The target is an integrating conjugative element protein of the PFL_4695 family from Cardiobacterium: MIRATLATAFLSAFVAAPLYADSTAPAPGVAAEAQISDADLAAEIKRLEVKPPQNGSFTAYYVTDVGADSAVPLKLALVGTDALSLSFLKKYATRLREEHYTVLLLGDGAVLQQFQTAYPGIYVERYELNNQLLLMLHMLGIRHYPALYDNGQVMP

The starting design is a 67-residue minibinder: DDIERAVRELLPDADPEDRVLIRSALRFVRDVRERGGGNPALIQSLLHFVRAQAAKFAYQRRRRRRR

The two are predicted to dock like this:
Amino acid sequence: MIRATLATAFLSAFVAAPLYADSTAPAPGVAAEAQISDADLAAEIKRLEVKPPQNGSFTAYYVTDVGADSAVPLKLALVGTDALSLSFLKKYATRLREEHYTVLLLGDGAVLQQFQTAYPGIYVERYELNNQLLLMLHMLGIRHYPALYDNGQVMP
Amino acid sequence: DDIERAVRELLPDADPEDRVLIRSALRFVRDVRERGGGNPALIQSLLHFVRAQAAKFAYQRRRRRRR
Repeated sequence: MIRATLATAFLSAFVAAPLYADSTAPAPGVAAEAQISDADLAAEIKRLEVKPPQNGSFTAYYVTDVGADSAVPLKLALVGTDALSLSFLKKYATRLREEHYTVLLLGDGAVLQQFQTAYPGIYVERYELNNQLLLMLHMLGIRHYPALYDNGQVMP
Repeated sequence: DDIERAVRELLPDADPEDRVLIRSALRFVRDVRERGGGNPALIQSLLHFVRAQAAKFAYQRRRRRRR
């Protein structure tokens, strides 16, 4: 039949694109992430007895079980809107900006805007203190705020 | 990307409860990425950290299984 050759090549191109997009199962890694529910997060908080970070000062320490990966160091600062956090920001502003820390700001959208105005050039992300952030702080070993995290070193 | 795949390849080697913790961390990274304000350097640094944690959990389980 006259169309057999053209239909084969044409259908293969369309079949590859639409059928893959119409997949009945997600990629394995994506499915695993999509399966973590808020209930799973709450259960993990309870299992690990995770506590919210406390507002206060502390003695600097190293997180003992963090591998050294100097290729892409993780540099964070956890801050709130309290007086200790404001003093911390004044103390560390140059370091936060020049060494490219990410500031995790515990506050609302208005506080974010105030931060960006006061500290131009410091990268900031605003967060609610929810179970997902609590688990991440637990993994990092951050137990207080304000705190500087520099690839396993935690400092007031 | 390659780092995220490495994390997922390590998950079966960890205990079930440690997998939940790592999966919660991957969800956190995804949420940072989806905010539109997460910079690529932050995402890469977080993923390297999560991979190191996953490798640690897998290593700890392998040590227990050698007993």

The site centers on a hydrophobic stretch of target helix, including L135, M136 and M139, flanked by L74 and Y127, with charged residues such as E33, E44 and R47 around the rim. The binder meets it mainly through its second and third helices and the loop between them. Structures and outcomes alike are computed, with each change judged from a predicted complex and nothing measured. Each mutant is built on and compared with the best design so far, called the reference.

Q: Binder L42, in the third helix, rests against target T102. What does L42→I do?

A: The mutant is expected to be a much weaker binder. Isoleucine still touches T102, but binder N39 loses its backbone hydrogen bond to target Y123, and binder R27 its salt bridge to target D38. Isoleucine branches close to the backbone, which may sit awkwardly here and disturb the nearby loop.

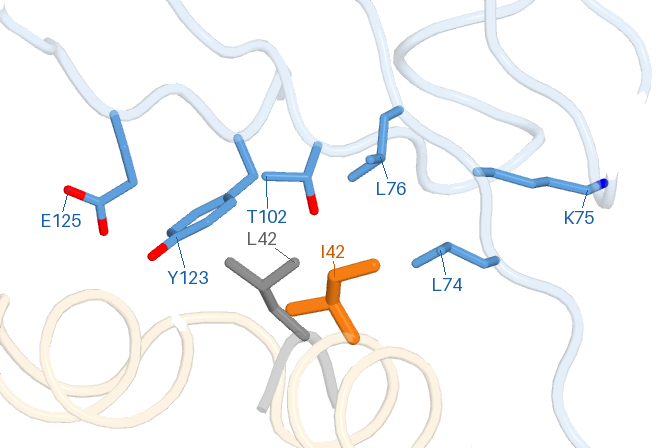
L42→I near target L74, T102 and Y123, with the old side chain gray, the new one orange and target residues blue. Throughout, dashed lines are the polar contacts of just the one model drawn; some don't hold up in repeat predictions, and the text doesn't count them.

Q: In the second helix, binder L21 lies against target L48, L135 and M139. Binder R27 hydrogen-bonds to the target's I36 backbone and Q132 and pairs with D38, while binder R30 grazes target E33. What happens with L21→F, R27→L and R30→K together?

A: Predicted binding is far weaker, and no reliable placement on the target emerges. Leucine cannot make arginine's polar bonds, and phenylalanine may crowd position 21, but the three effects cannot be separated.

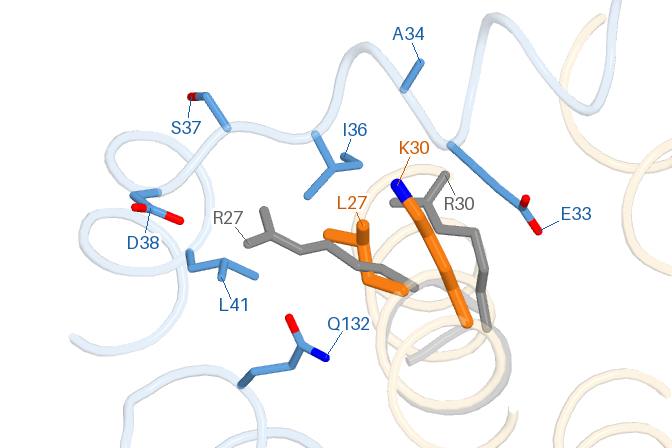
R27→L and R30→K laid onto the reference's pose, near target E33, I36, D38 and Q132.

Q: Binder F49, in the third helix, nestles among target L74, M136, M139 and L140. How does F49→D fare?

A: A much weaker binder is expected, with no convincing bound arrangement. Aspartate would replace a large ring with a short, charged group in oily surroundings, probably paying to shed water while filling little space.

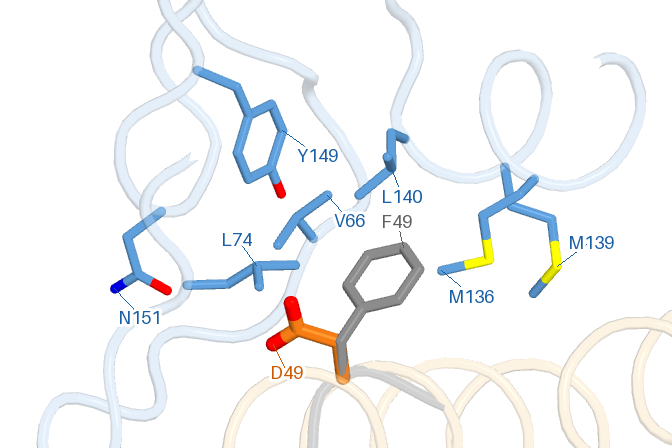
F49→D laid onto the reference's pose, among target L74, M136, M139 and L140.

Q: Binder F28 reaches from the second helix to target Y127, Q132, L133 and M136. What about F28→Q?

A: This mutant is expected to bind far more weakly, and its position on the target becomes uncertain. Glutamine is uncharged and fairly long, but it likely cannot replace the broad nonpolar face of the ring.

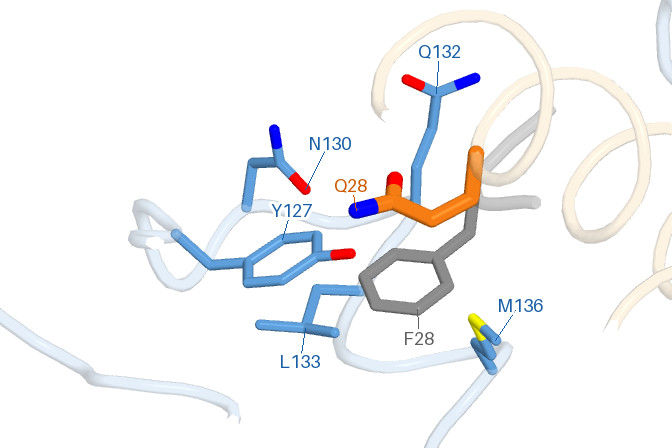
F28→Q beside target Y127, Q132, L133 and M136.

Q: Binder D18, early in the second helix, only brushes target R47. Does D18→S matter?

A: Predicted binding is about the same, so the reference stays. Serine makes no lasting contact with the target, which suggests that the aspartate contributes little despite the opposite charge nearby.

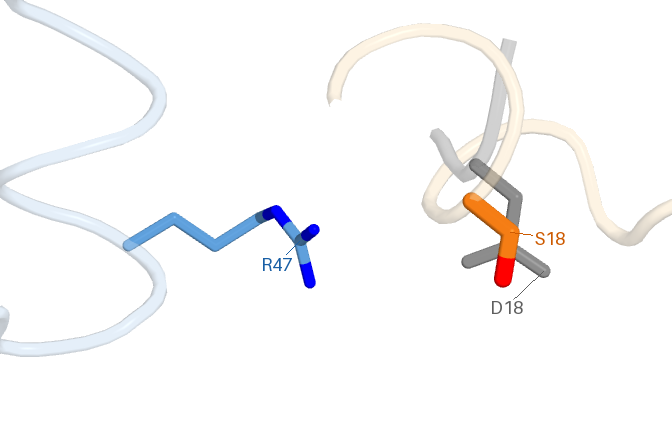
D18→S near target R47.

Q: Binder E17 leans on target R47, with a backbone hydrogen bond. Binder S24 lightly touches target I36, L41, Q132 and L135, and binder Q53 meets target M139. What comes of E17→K, S24→L and Q53→F?

A: The mutant is expected to bind about as well as the reference and is not kept. K17 stays against R47 without the hydrogen bond, L24 settles against target I36, L41, E44 and L135, and F53 adds target V66 alongside M139. The extra hydrophobic contact may be offset by placing lysine beside arginine, or each change may matter little.

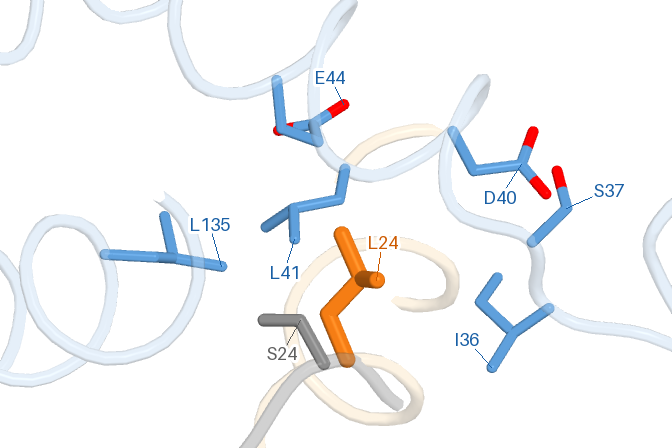
S24→L among target I36, L41, E44 and L135.

Q: Binder L46, in the third helix, sits against target L74. What is the effect of L46→I?

A: The prediction is for a much weaker binder. I46 contacts target M136 in place of L74, and farther off the binder loses the R8 salt bridge to target E33 and the L21 contact with target L48. Since the two side chains are isomers, shape is the likely cause, with the early branch perhaps changing how the helices sit.

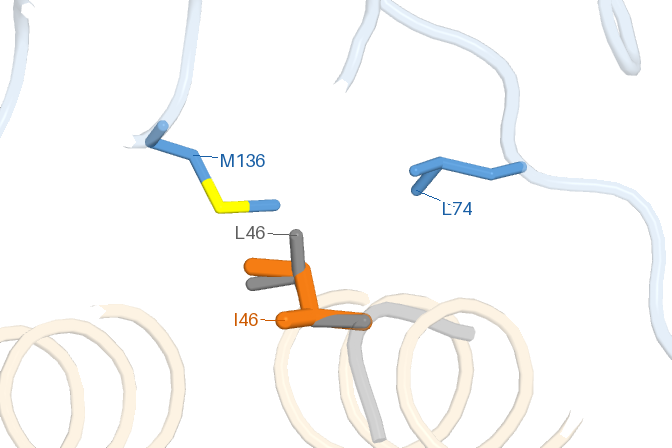
L46→I beside target L74 and M136.

Q: Binder S24, in the second helix, just skims target I36, L41, Q132 and L135. What does S24→G do?

A: This mutant is expected to be a stronger binder, and it becomes the reference. Glycine itself hardly touches the same residues, but binder V20 now reaches target I36, binder R27 reaches target L41, and binder L46 reaches target M136, although R27 gives up its hydrogen bond to target Q132. Removing a hydroxyl from mostly nonpolar surroundings may let the helix seat better. Leucine was tolerated here in a combined mutant, so simple lack of room is an unlikely explanation.

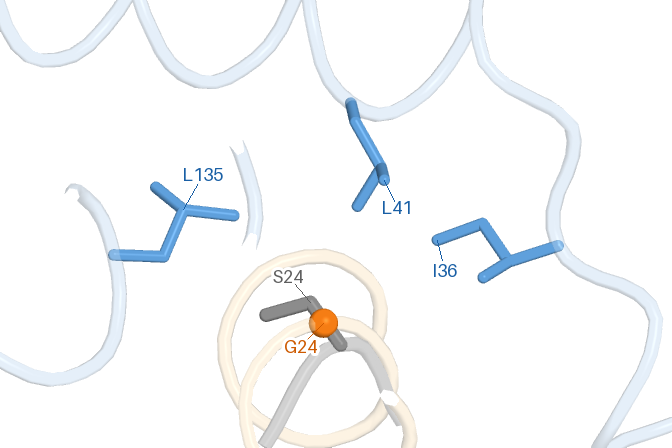
S24→G facing target I36, L41 and L135.

Q: Binder R23 now lies along target E33 and I36, hydrogen-bonding to the E33 backbone. Binder D31 hydrogen-bonds to target Q132, and binder L42 rests on target T102. How do R23→V, D31→E and L42→N fare together?

A: Stronger binding is predicted, and all three join G24 in the new reference. V23 keeps both neighbors without the hydrogen bond, E31 moves onto target Y127, and N42 adds a hydrogen bond to T102. The binder's first helix also gains contacts with target P28, V30 and E33, while the salt bridge from binder R27 to target D38 disappears. Asparagine plausibly suits threonine's hydroxyl and avoids isoleucine's early branch, but no single substitution can be credited.

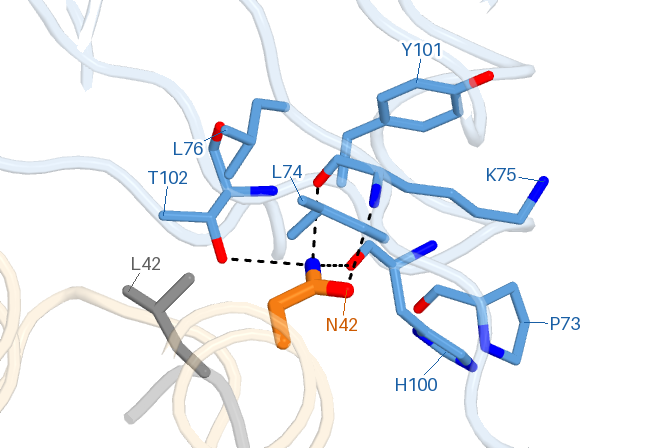
L42→N near target L74, H100 and T102.

Q: Binder N39, in the loop before the third helix, hydrogen-bonds to the backbone of target H100, makes a backbone hydrogen bond with T102 and touches Y123. What follows from N39→M?

A: The mutant is expected to be a far weaker binder, and the model finds no dependable pose. Methionine lacks the short amide that probably pins this loop to the target.

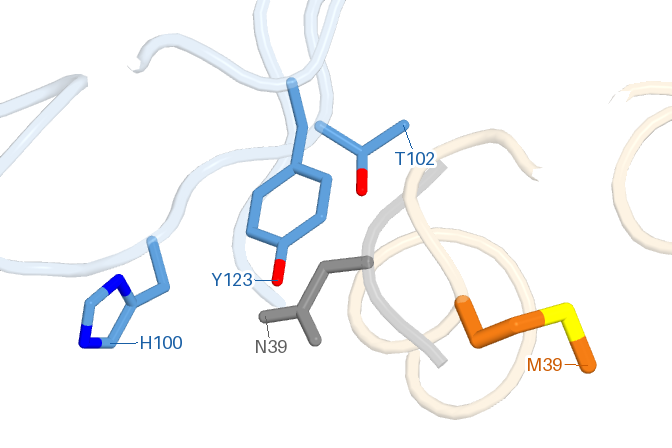
N39→M laid onto the reference's pose, near target H100, T102 and Y123.

Q: Binder L21 now fits among target E44, L48, L135, H138 and M139. What happens with L21→A?

A: Expected binding is weaker. Alanine keeps only E44, probably leaving a gap over the hydrophobic residues that leucine covers. The binder's first helix also trades its contacts with target P28, V30 and E33 for Q35 and I36.

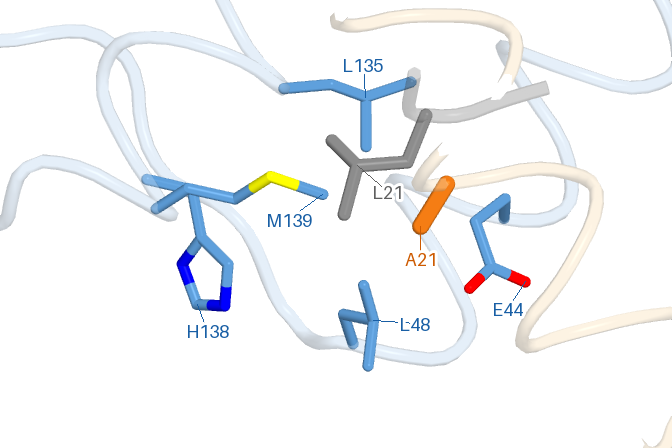
L21→A among target E44, L48, L135, H138 and M139.

Q: Binder N39 holds target H100, T102 and Y123, binder H48 has no consistent partner, and binder F49 covers target L74, M139 and L140. What about N39→M, H48→Q and F49→I together?

A: A much weaker binder is predicted, with no trustworthy placement. N39→M does this by itself, so the result says little about glutamine at 48 or isoleucine at 49.

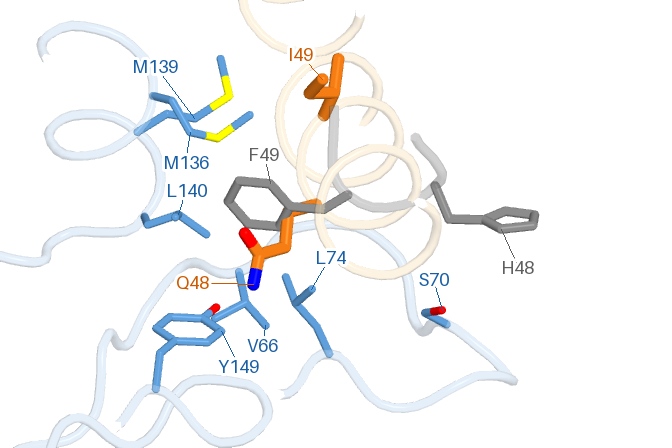
H48→Q and F49→I laid onto the reference's pose, near target V66, L74, M139 and L140.

Q: Binder Q44, in the third helix, makes no regular contact with the target in the current reference. What does Q44→E change?

A: Binding is expected to stay about level, and the substitution is not carried forward. The glutamate finds no target partner either, so its charge probably faces water.

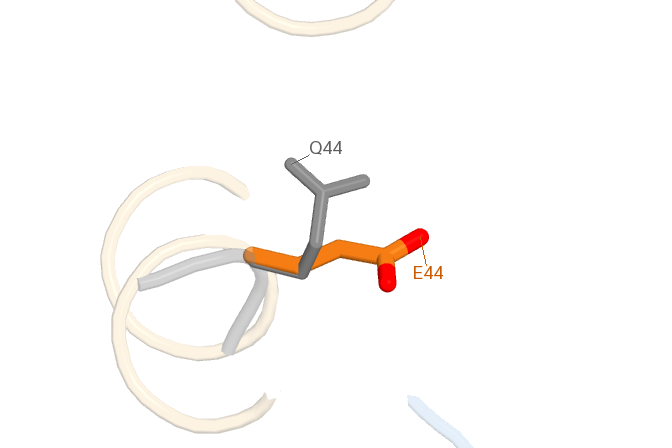
Q44→E, with no target residue near enough to draw.

Q: Binder A25, in the second helix, lies against target M136 and M139. How does A25→H fare?

A: It is expected to make a much weaker binder. Histidine touches the same methionines, but the binder adopts a different pose. The ring likely cannot fit where a methyl group does without displacing the helix.

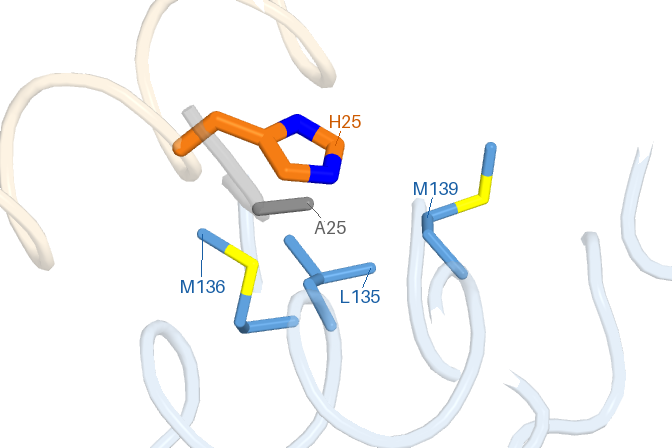
A25→H against target L135, M136 and M139.

Q: Binder N39 links the loop to target H100 and T102 by hydrogen bonds and lies against Y123. What does N39→F do?

A: Predicted binding falls sharply. The ring contacts H100 and Y123, but the hydrogen bonds are gone and the pose shifts. Together with the methionine result, this suggests that hydrophobic bulk cannot replace asparagine's compact polar fit.

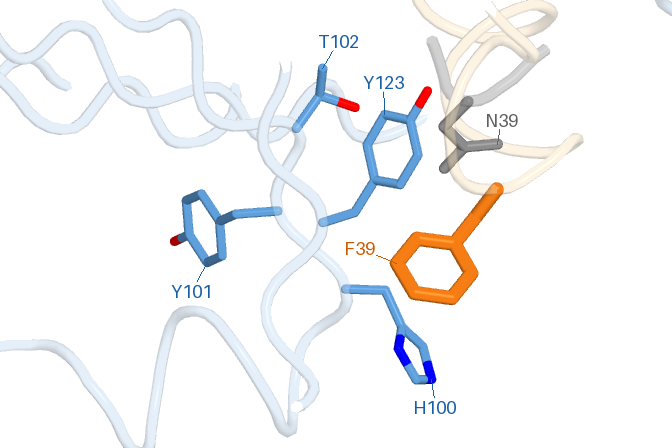
N39→F near target H100, T102 and Y123.

Q: Binder E17, at the start of the second helix, rests against target R47. What is the result of E17→Y?

A: The mutant is expected to be a weaker binder. Tyrosine still touches R47, and the binder's first helix rearranges as it does with L21→A. Lost charge attraction is possible, but lysine was tolerated here in a combined mutant, so the contacts leave the cause unclear.

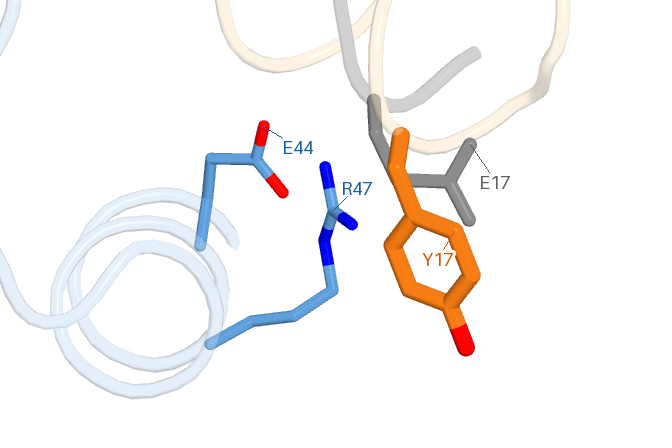
E17→Y near target E44 and R47.

The best design overall carries R23→V, S24→G, D31→E and L42→N. It has a confidently modelled interface and is expected to be a much stronger binder than the starting design.

Its sequence is: DDIERAVRELLPDADPEDRVLIVGALRFVREVRERGGGNPANIQSLLHFVRAQAAKFAYQRRRRRRR

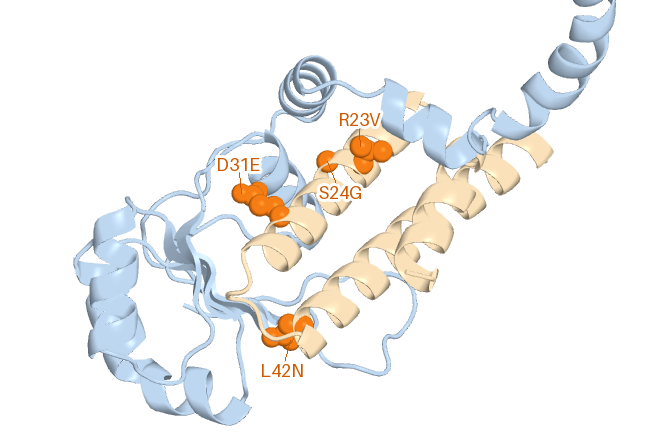
The final complex, with the target pale blue, the binder pale orange and side chains that differ from the start as orange spheres.

For this target, the predictions favor a closely fitted hydrophobic center. Binder F28 covers target Y127, L133 and M136, binder F49 covers target L74, M139 and L140, and binder leucines at 21 and 46 fill in against target L135 and L74, respectively. The second helix appears to need a small residue at 25, against the target's methionines, and glycine is preferred to serine at 24.

At the edge, the predictions favor asparagine at binder position 39, bonding to target H100 and T102. N42 also bonds to T102, though it is supported only as a set with V23 and E31. Binder positions 18 and 44 tolerate the polar swaps tried. The changes to avoid are polar replacements for F28 or F49, trimming L21 to alanine, bulk at 25, isoleucine at 42 or 46, large hydrophobic side chains at 39, and tyrosine at 17.